# A nanobody against a PilZ domain, swap by swap

The target is a PilZ domain-containing protein from Microvirgula. Its site combines a leucine-rich patch of strands with an arginine-bearing loop, a glycine-rich loop and the C-terminal tail.

Target sequence: MPFDRRRDRRLGRRLPVSLPARMETLDGDIDALCIDLGSDGLALRSDYVPRAGEHIVIAIQAPDVGGQPSAPLRVKAEVRRCNSVGGGLYEIGFRIVERHG

Starting nanobody: QVKLQESGGGLVQPGGSLRLSCASSVPIFDIFVMGWYRQAPGKQRELVAGIYVIGYTNYADSVKGRFTISRDDAKNTVFLQMNSLTTEDTAVYYCNAGRVTDGGFRNYWGQGTQVTVSS

In silico complex, binder last:
């Protein structure tokens, strides 16, 4: 019996994006680029090196929708991975733990 | 490129409920944000509710607690459950899809479905 690929895809599916973002840390705000989004996680590109398991509030600049300015999308996320991508930049993977309305 | 088809509108008495559906021609997990907007005669189109690919939802203050937006990725459909309707909810309701493309952010609109709340 073949496994249901839809179930696997739903658990880890990510939408590629290119959206400005900001990590709000105790040491101040750090600029980043959001490079993918999903229902349970996201990835940023930045020159910041977080600690493993660090919780960071991330504000993602949403595009204007329906011709109206959008408020930033704010989430609290746990750092799950951090990989160098060269040039002093890192790709940081997060698990979303809270959504701020 | 994205085609949206609304359904579920109609005539309903005050206090009643309706459920609107918006079917997408493309998988909605490829769409950054889906939303419902409404426009009453003589008024500007306003956001009613939105649902983002990250699971984030938002609502206009006037509908909070009464309306619920949801999505069914398997059906490529977004829903708006509308409860406790009043005459102030009378409008044409439009589905919108905001998609990130190589050429930037694009908005796609459905044709609209009429909701009329009247005694």
């Amino acid at each position: 019996m073949p496994f249901d690929r839809r179930r696997d895809r739903r658990l880890g599916r990510r939408l590629p994006v290119s959206l400005p973002a900001r990590m709000e840390t105790l040491d101040g705000d750090i600029d980043a680029l959001c490079i993918d989004l999903g229902s349970d996680g996201l990835a940023l590109r930045s020159d910041y090196v977080p600690r493993a398991g660090e919780h960071i509030v991330i504000a993602i600049q949403a595009p204007d929708v329906g011709g109206q300015p959008s408020a930033p999308l704010r989430v609290k996320a746990e750092v799950r991975r951090c990989n160098s991508v060269g040039g002093g930049l890192y790709e940081i993977g997060f698990r979303i733990v809270e959504r701020h309305g | 490129q994205v085609k949206l088809q609304e359904s579920g509108g109609g005539l309903v008495q005050p206090g009643g409920s309706l459920r609107l559906s918006c079917a997408s021609s493309v998988p909605i997990f490829d769409i950054f944000v889906m939303g419902w907007y409404r426009q009453a005669p003589g008024k500007q189109r306003e956001l009613v509710a939105g649902i983002y690919v990250i699971g984030y939802t938002n609502y206009a203050d006037s509908v909070k607690g009464r309306f619920t937006i949801s999505r069914d990725d398997a059906k490529n459909t977004v829903f708006l459950q509308m409860n406790s309707l009043t005459t102030e909810d009378t409008a044409v309701y439009y589905c919108n899809a905001g998609r990130v493309t190589d050429g930037g952010f694009r908005n796609y609109w459905g044709q609209g479905t009429q909701v009329t709340v009247s005694s």

All structures and binding effects here are computed estimates that only experiments could confirm. Numbering is sequential along each chain.

Initially, the binder's F32 sits among target L15, L19, L37, A62, P63 and L73. CDR2 reaches toward the tail, while CDR3 and the framework meet the glycine-rich loop. Every swap is made in the binder's best version so far, called the parent sequence.

## CDR1 and the surrounding loops

Q: How does I31→R/Y56→H affect binding strength?

A: Predicted strength decreases. In the parent, I31 grazes target L15, while Y56 lies against target L73, H100 and G101 and hydrogen-bonds to the H100 backbone. The variant cannot be placed reliably, and neither swap can be blamed alone.

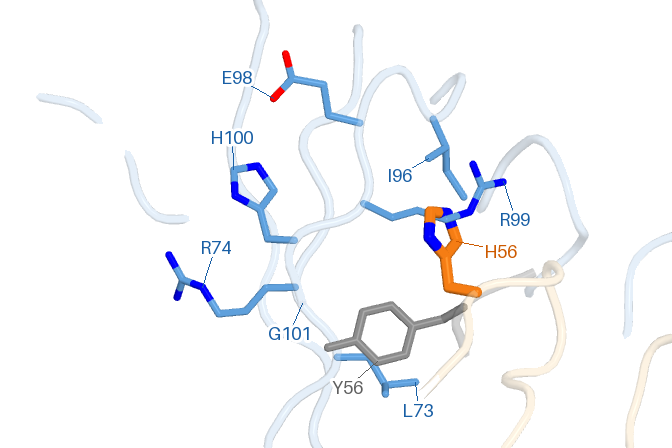
Y56→H overlaid on the parent's pose near target L73, H100 and G101, with the old side chain gray, the new orange and target residues blue. These views use one predicted model apiece and draw its polar contacts as dashes; a bond that most other predictions lack is treated as absent in the text.

Q: Gain, loss or no change from F29→E?

A: No real change is predicted. Both side chains rest against target R13, and offering that arginine a negative charge brings no evident benefit.

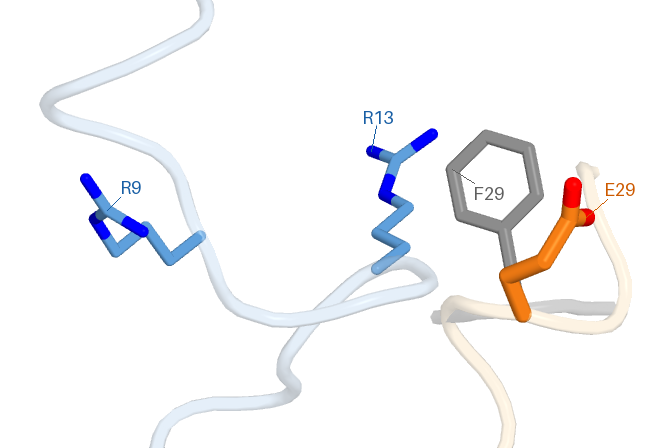
F29→E beside target R9 and R13.

Q: What happens to predicted affinity with F29→L?

A: It holds steady. Leucine keeps the contact with target R13, suggesting that an aromatic ring is optional here.

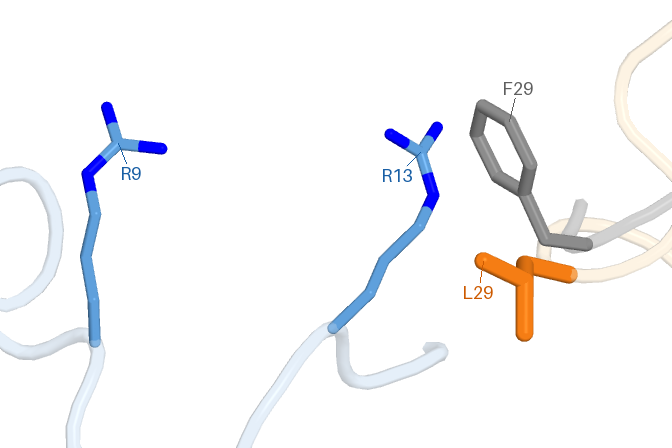
F29→L beside target R9 and R13.

Q: What is the impact of F32→Y on binding strength?

A: Computed strength decreases. F32 occupies the target's hydrophobic patch, where an added hydroxyl might be buried without a hydrogen-bond partner. That remains an inference, since the variant's pose is uncertain.

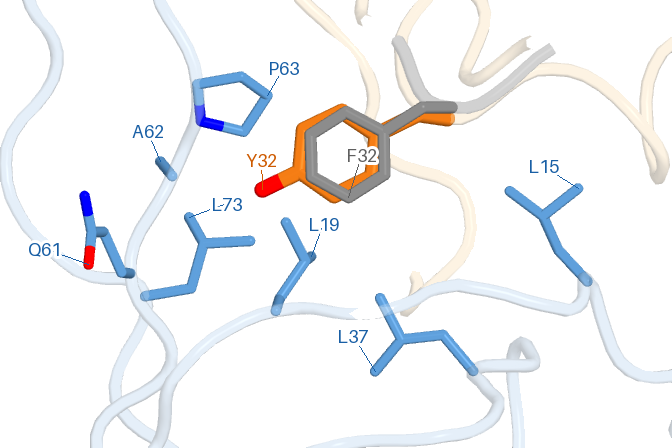
F32→Y among target L15, L19, L37, P63 and L73.

Q: Is F32→L/I54→W a gain, a loss or neither?

A: A predicted loss, with no dependable pose. The parent's F32 and I54 both touch target L37 and L73. Shrinking one and enlarging the other may spoil their shared fit, though the effects cannot be separated.

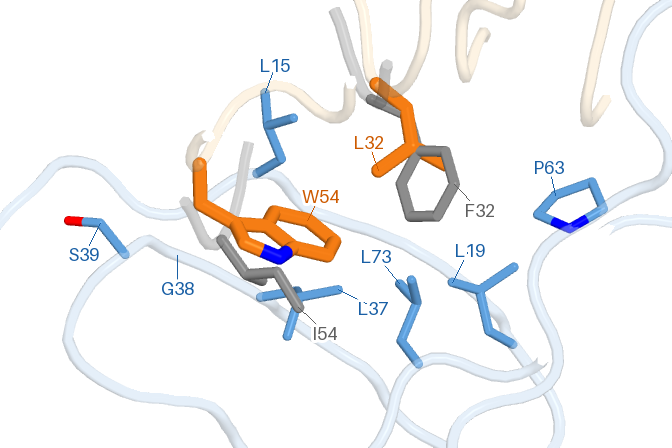
F32→L/I54→W around target L19, L37 and L73.

Q: How does predicted affinity respond to Y56→F/F105→K?

A: It falls, and the binding geometry is unclear. One swap removes the hydroxyl that likely bonds to the target's H100 backbone. The other puts a charge where a ring covered target P63, D64 and V65. Either could contribute.

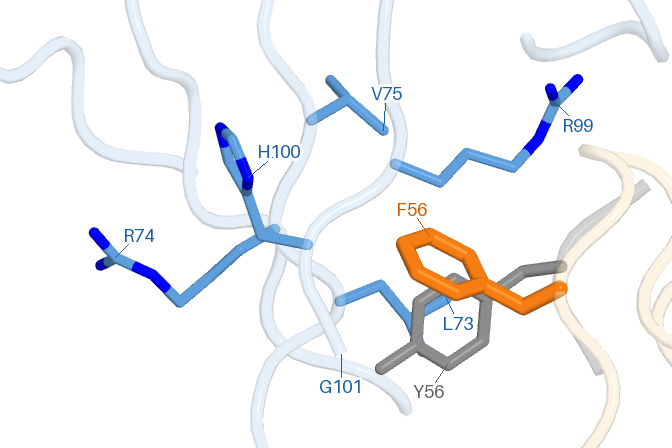
Y56→F near target L73, H100 and G101.

Q: What does F29→Y do to binding strength?

A: Modelled strength is essentially unaffected. Tyrosine leans on target R13 just as phenylalanine, glutamate and leucine do, so this contact appears undemanding.

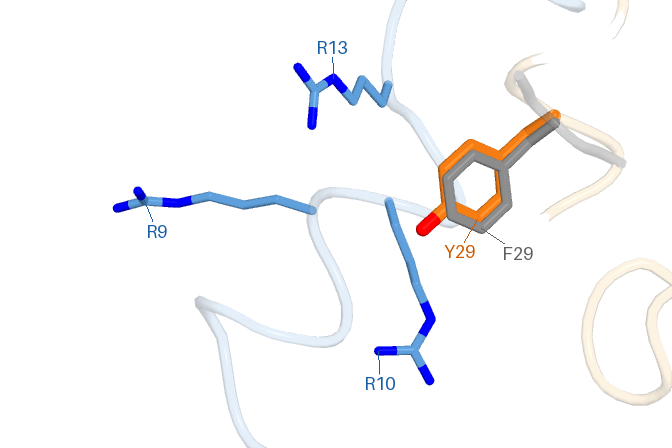
F29→Y beside target R9, R10 and R13.

Q: Gain, loss or no change from V53→S?

A: A computed loss. V53 only brushes target L15, L37, G38 and S39, and the variant has no trustworthy pose. Serine may be too small or polar for a spot beside two leucines.

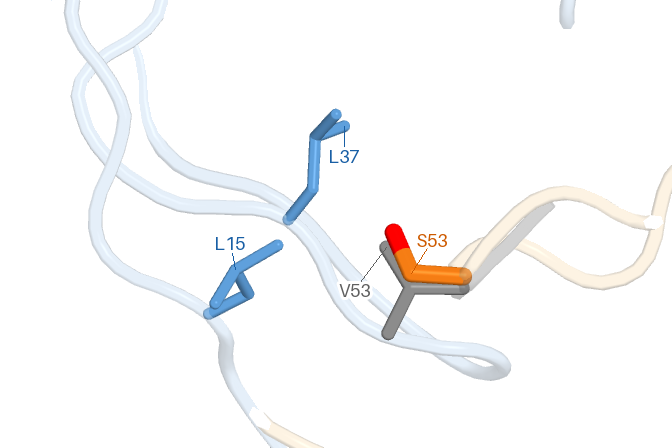
V53→S near target L15 and L37.

## Along the target's tail and glycine-rich loop

Q: What happens to predicted affinity with F105→M?

A: It stays about level. Methionine keeps the contact with target P63 but gives up D64 and V65, which suggests those contacts matter little here. The starting nanobody remains the parent sequence.

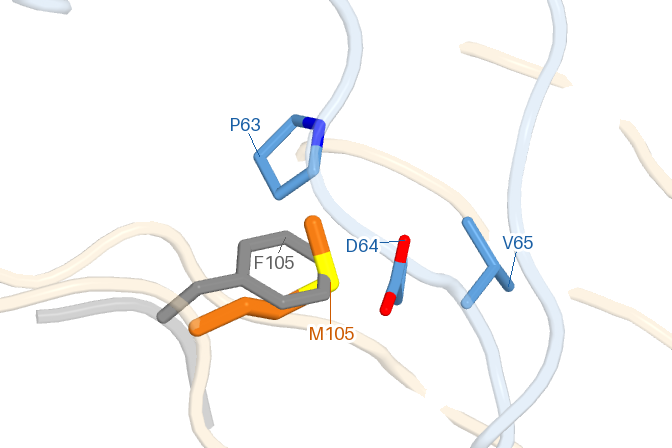
F105→M beside target P63, D64 and V65.

Q: How does G55→F affect binding strength?

A: Predicted strength increases. Glycine scarcely reaches target R99, whereas phenylalanine settles against target S39, probably covering surface that had gone unused. F55 joins the parent sequence.

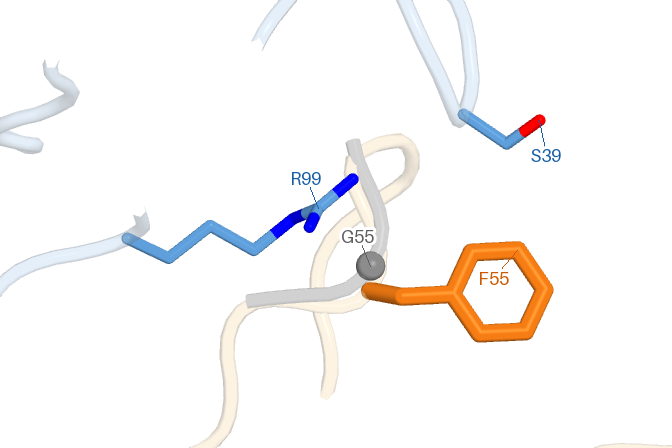
G55→F near target S39 and R99.

Q: Is D30→R a gain, a loss or neither?

A: Neither, by prediction. D30 forms a salt bridge with target R13 in the starting model, but only skims target R13 and L15 in the current parent. Arginine just grazes L15. Such loose contact may explain why charge reversal is tolerated.

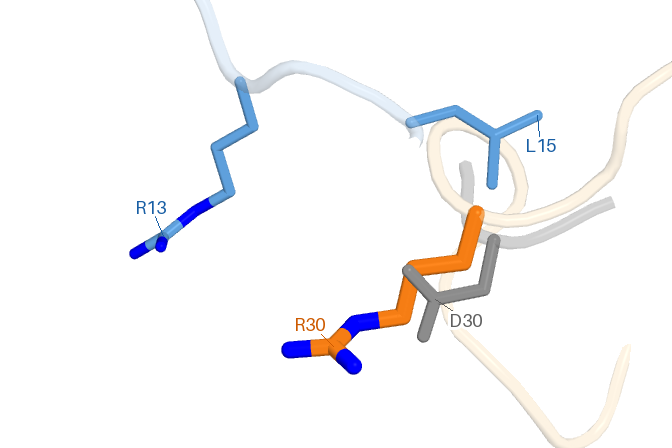
D30→R near target R13 and L15.

Q: How does predicted affinity respond to Y56→L/N107→D?

A: It rises, and both swaps are kept. L56 still meets target L73 and G101 but loses the contact and hydrogen bond with H100. D107 preserves the bond to the target's G66 backbone, and binder R45 gains a backbone hydrogen bond with target Q68. Neither swap earns sole credit, but the H100 bond appears dispensable.

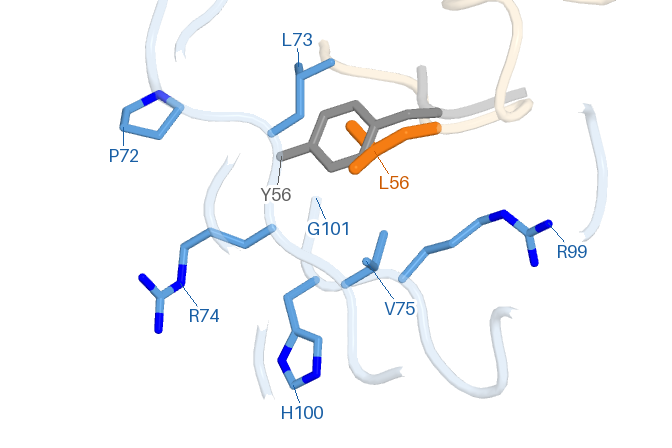
Y56→L near target L73, H100 and G101.

## Around the rim of the leucine patch

Q: What is the impact of I31→E on binding strength?

A: Predicted strength decreases sharply, leaving no reliable pose. I31's faint contact with target L15 does not explain so large an effect. Isoleucine may help shape CDR1, or charge may be unwelcome here, and either idea fits the earlier variant containing I31→R.

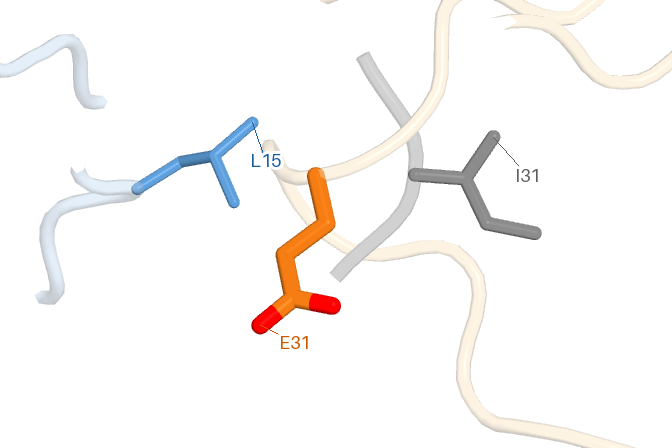
I31→E overlaid on the parent's pose beside target L15.

Q: Gain, loss or no change from V100→F?

A: A large predicted gain. Valine hardly reaches target V17, while phenylalanine spans target V17, L19 and P63, plausibly extending the hydrophobic cluster around binder F32. Elsewhere, binder D107 picks up target V65, and binder R45 loses its bond to target Q68. F100 enters the parent sequence.

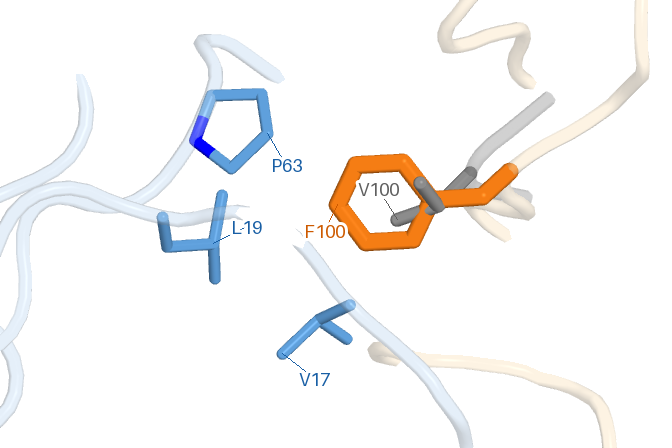
V100→F among target V17, L19 and P63.

Q: What happens to predicted affinity with D107→E?

A: It holds steady. Both acids touch target V65 and hydrogen-bond to the G66 backbone, so the extra methylene seems to fit without adding anything. D107 stays.

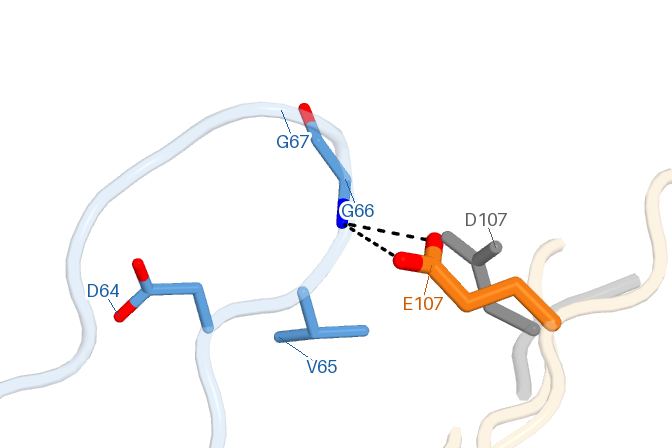
D107→E beside target D64, V65, G66 and G67.

Q: What does F29→I/Y52→L do to binding strength?

A: Computed strength decreases greatly. Binder position 29 keeps target R13 but loses R14, which F29 now also touches. L52 retains tyrosine's contact with target L73, yet binder I54 loses its own. Earlier tolerance at position 29 points toward Y52→L, although neither swap is tested alone.

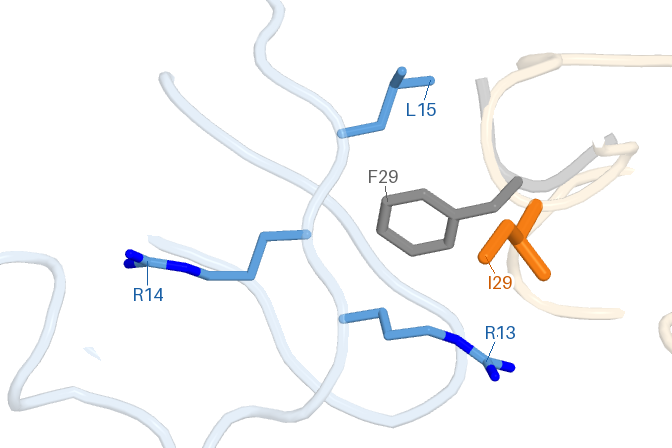
F29→I beside target R13, R14 and L15.

Q: Is Y52→V/V53→L a gain, a loss or neither?

A: A large predicted loss. In the parent, Y52 rests on target L73, and V53 now sits against target L15 and L37. Resizing both may disturb the fit of CDR2, but the variant's placement is too uncertain to show how.

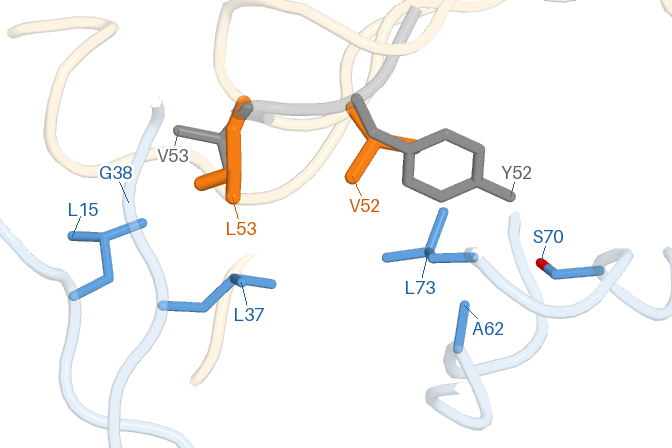
Y52→V/V53→L near target L15, L37 and L73.

Q: How does predicted affinity respond to Y52→F?

A: It falls. Either ring contacts target L73, but binder D107 slips away from target V65. The hydroxyl seems to matter, though its local contacts do not reveal why. Y52 stays.

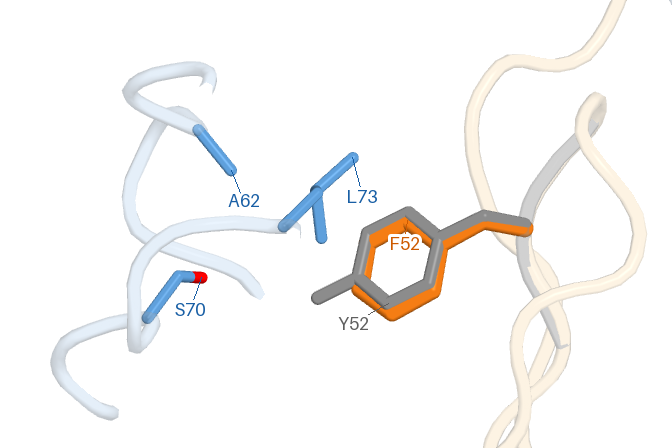
Y52→F near target A62, S70 and L73.

## The whole interface

The best design carries G55→F/Y56→L/V100→F/N107→D. Its interface is confidently modelled, and it is predicted to bind far better than the starting nanobody.

Final sequence: QVKLQESGGGLVQPGGSLRLSCASSVPIFDIFVMGWYRQAPGKQRELVAGIYVIFLTNYADSVKGRFTISRDDAKNTVFLQMNSLTTEDTAVYYCNAGRFTDGGFRDYWGQGTQVTVSS

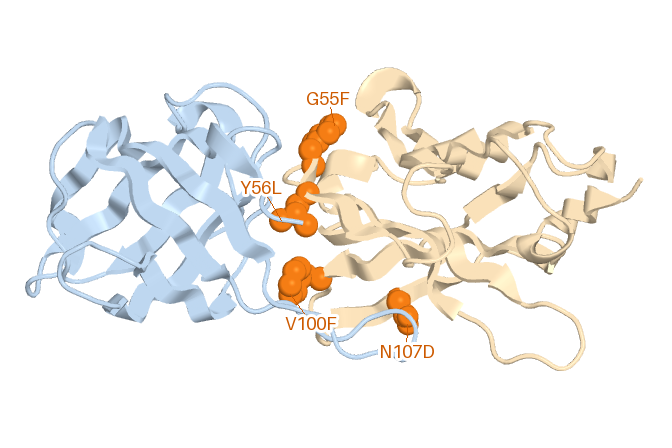
The final complex, with the target pale blue, the binder pale orange and side chains that differ from the start as orange spheres.

The predictions favor broad hydrophobic coverage of the target's leucine patch and P63. On the binder, that means phenylalanine at 32 and 100, tyrosine at 52, and nonpolar V53 and I54, the latter also making a backbone hydrogen bond with target R99. F55 extends the interface over target S39 and R99. L56 and D107 are favored as a pair, with either acid at 107 able to hold the target's G66 backbone.

Binder positions 29 and 30 tolerate the single swaps tried, and 105 accepts methionine. The predictions argue against charge at 31, a hydroxyl at 32 or 53, and replacing Y52, even with phenylalanine.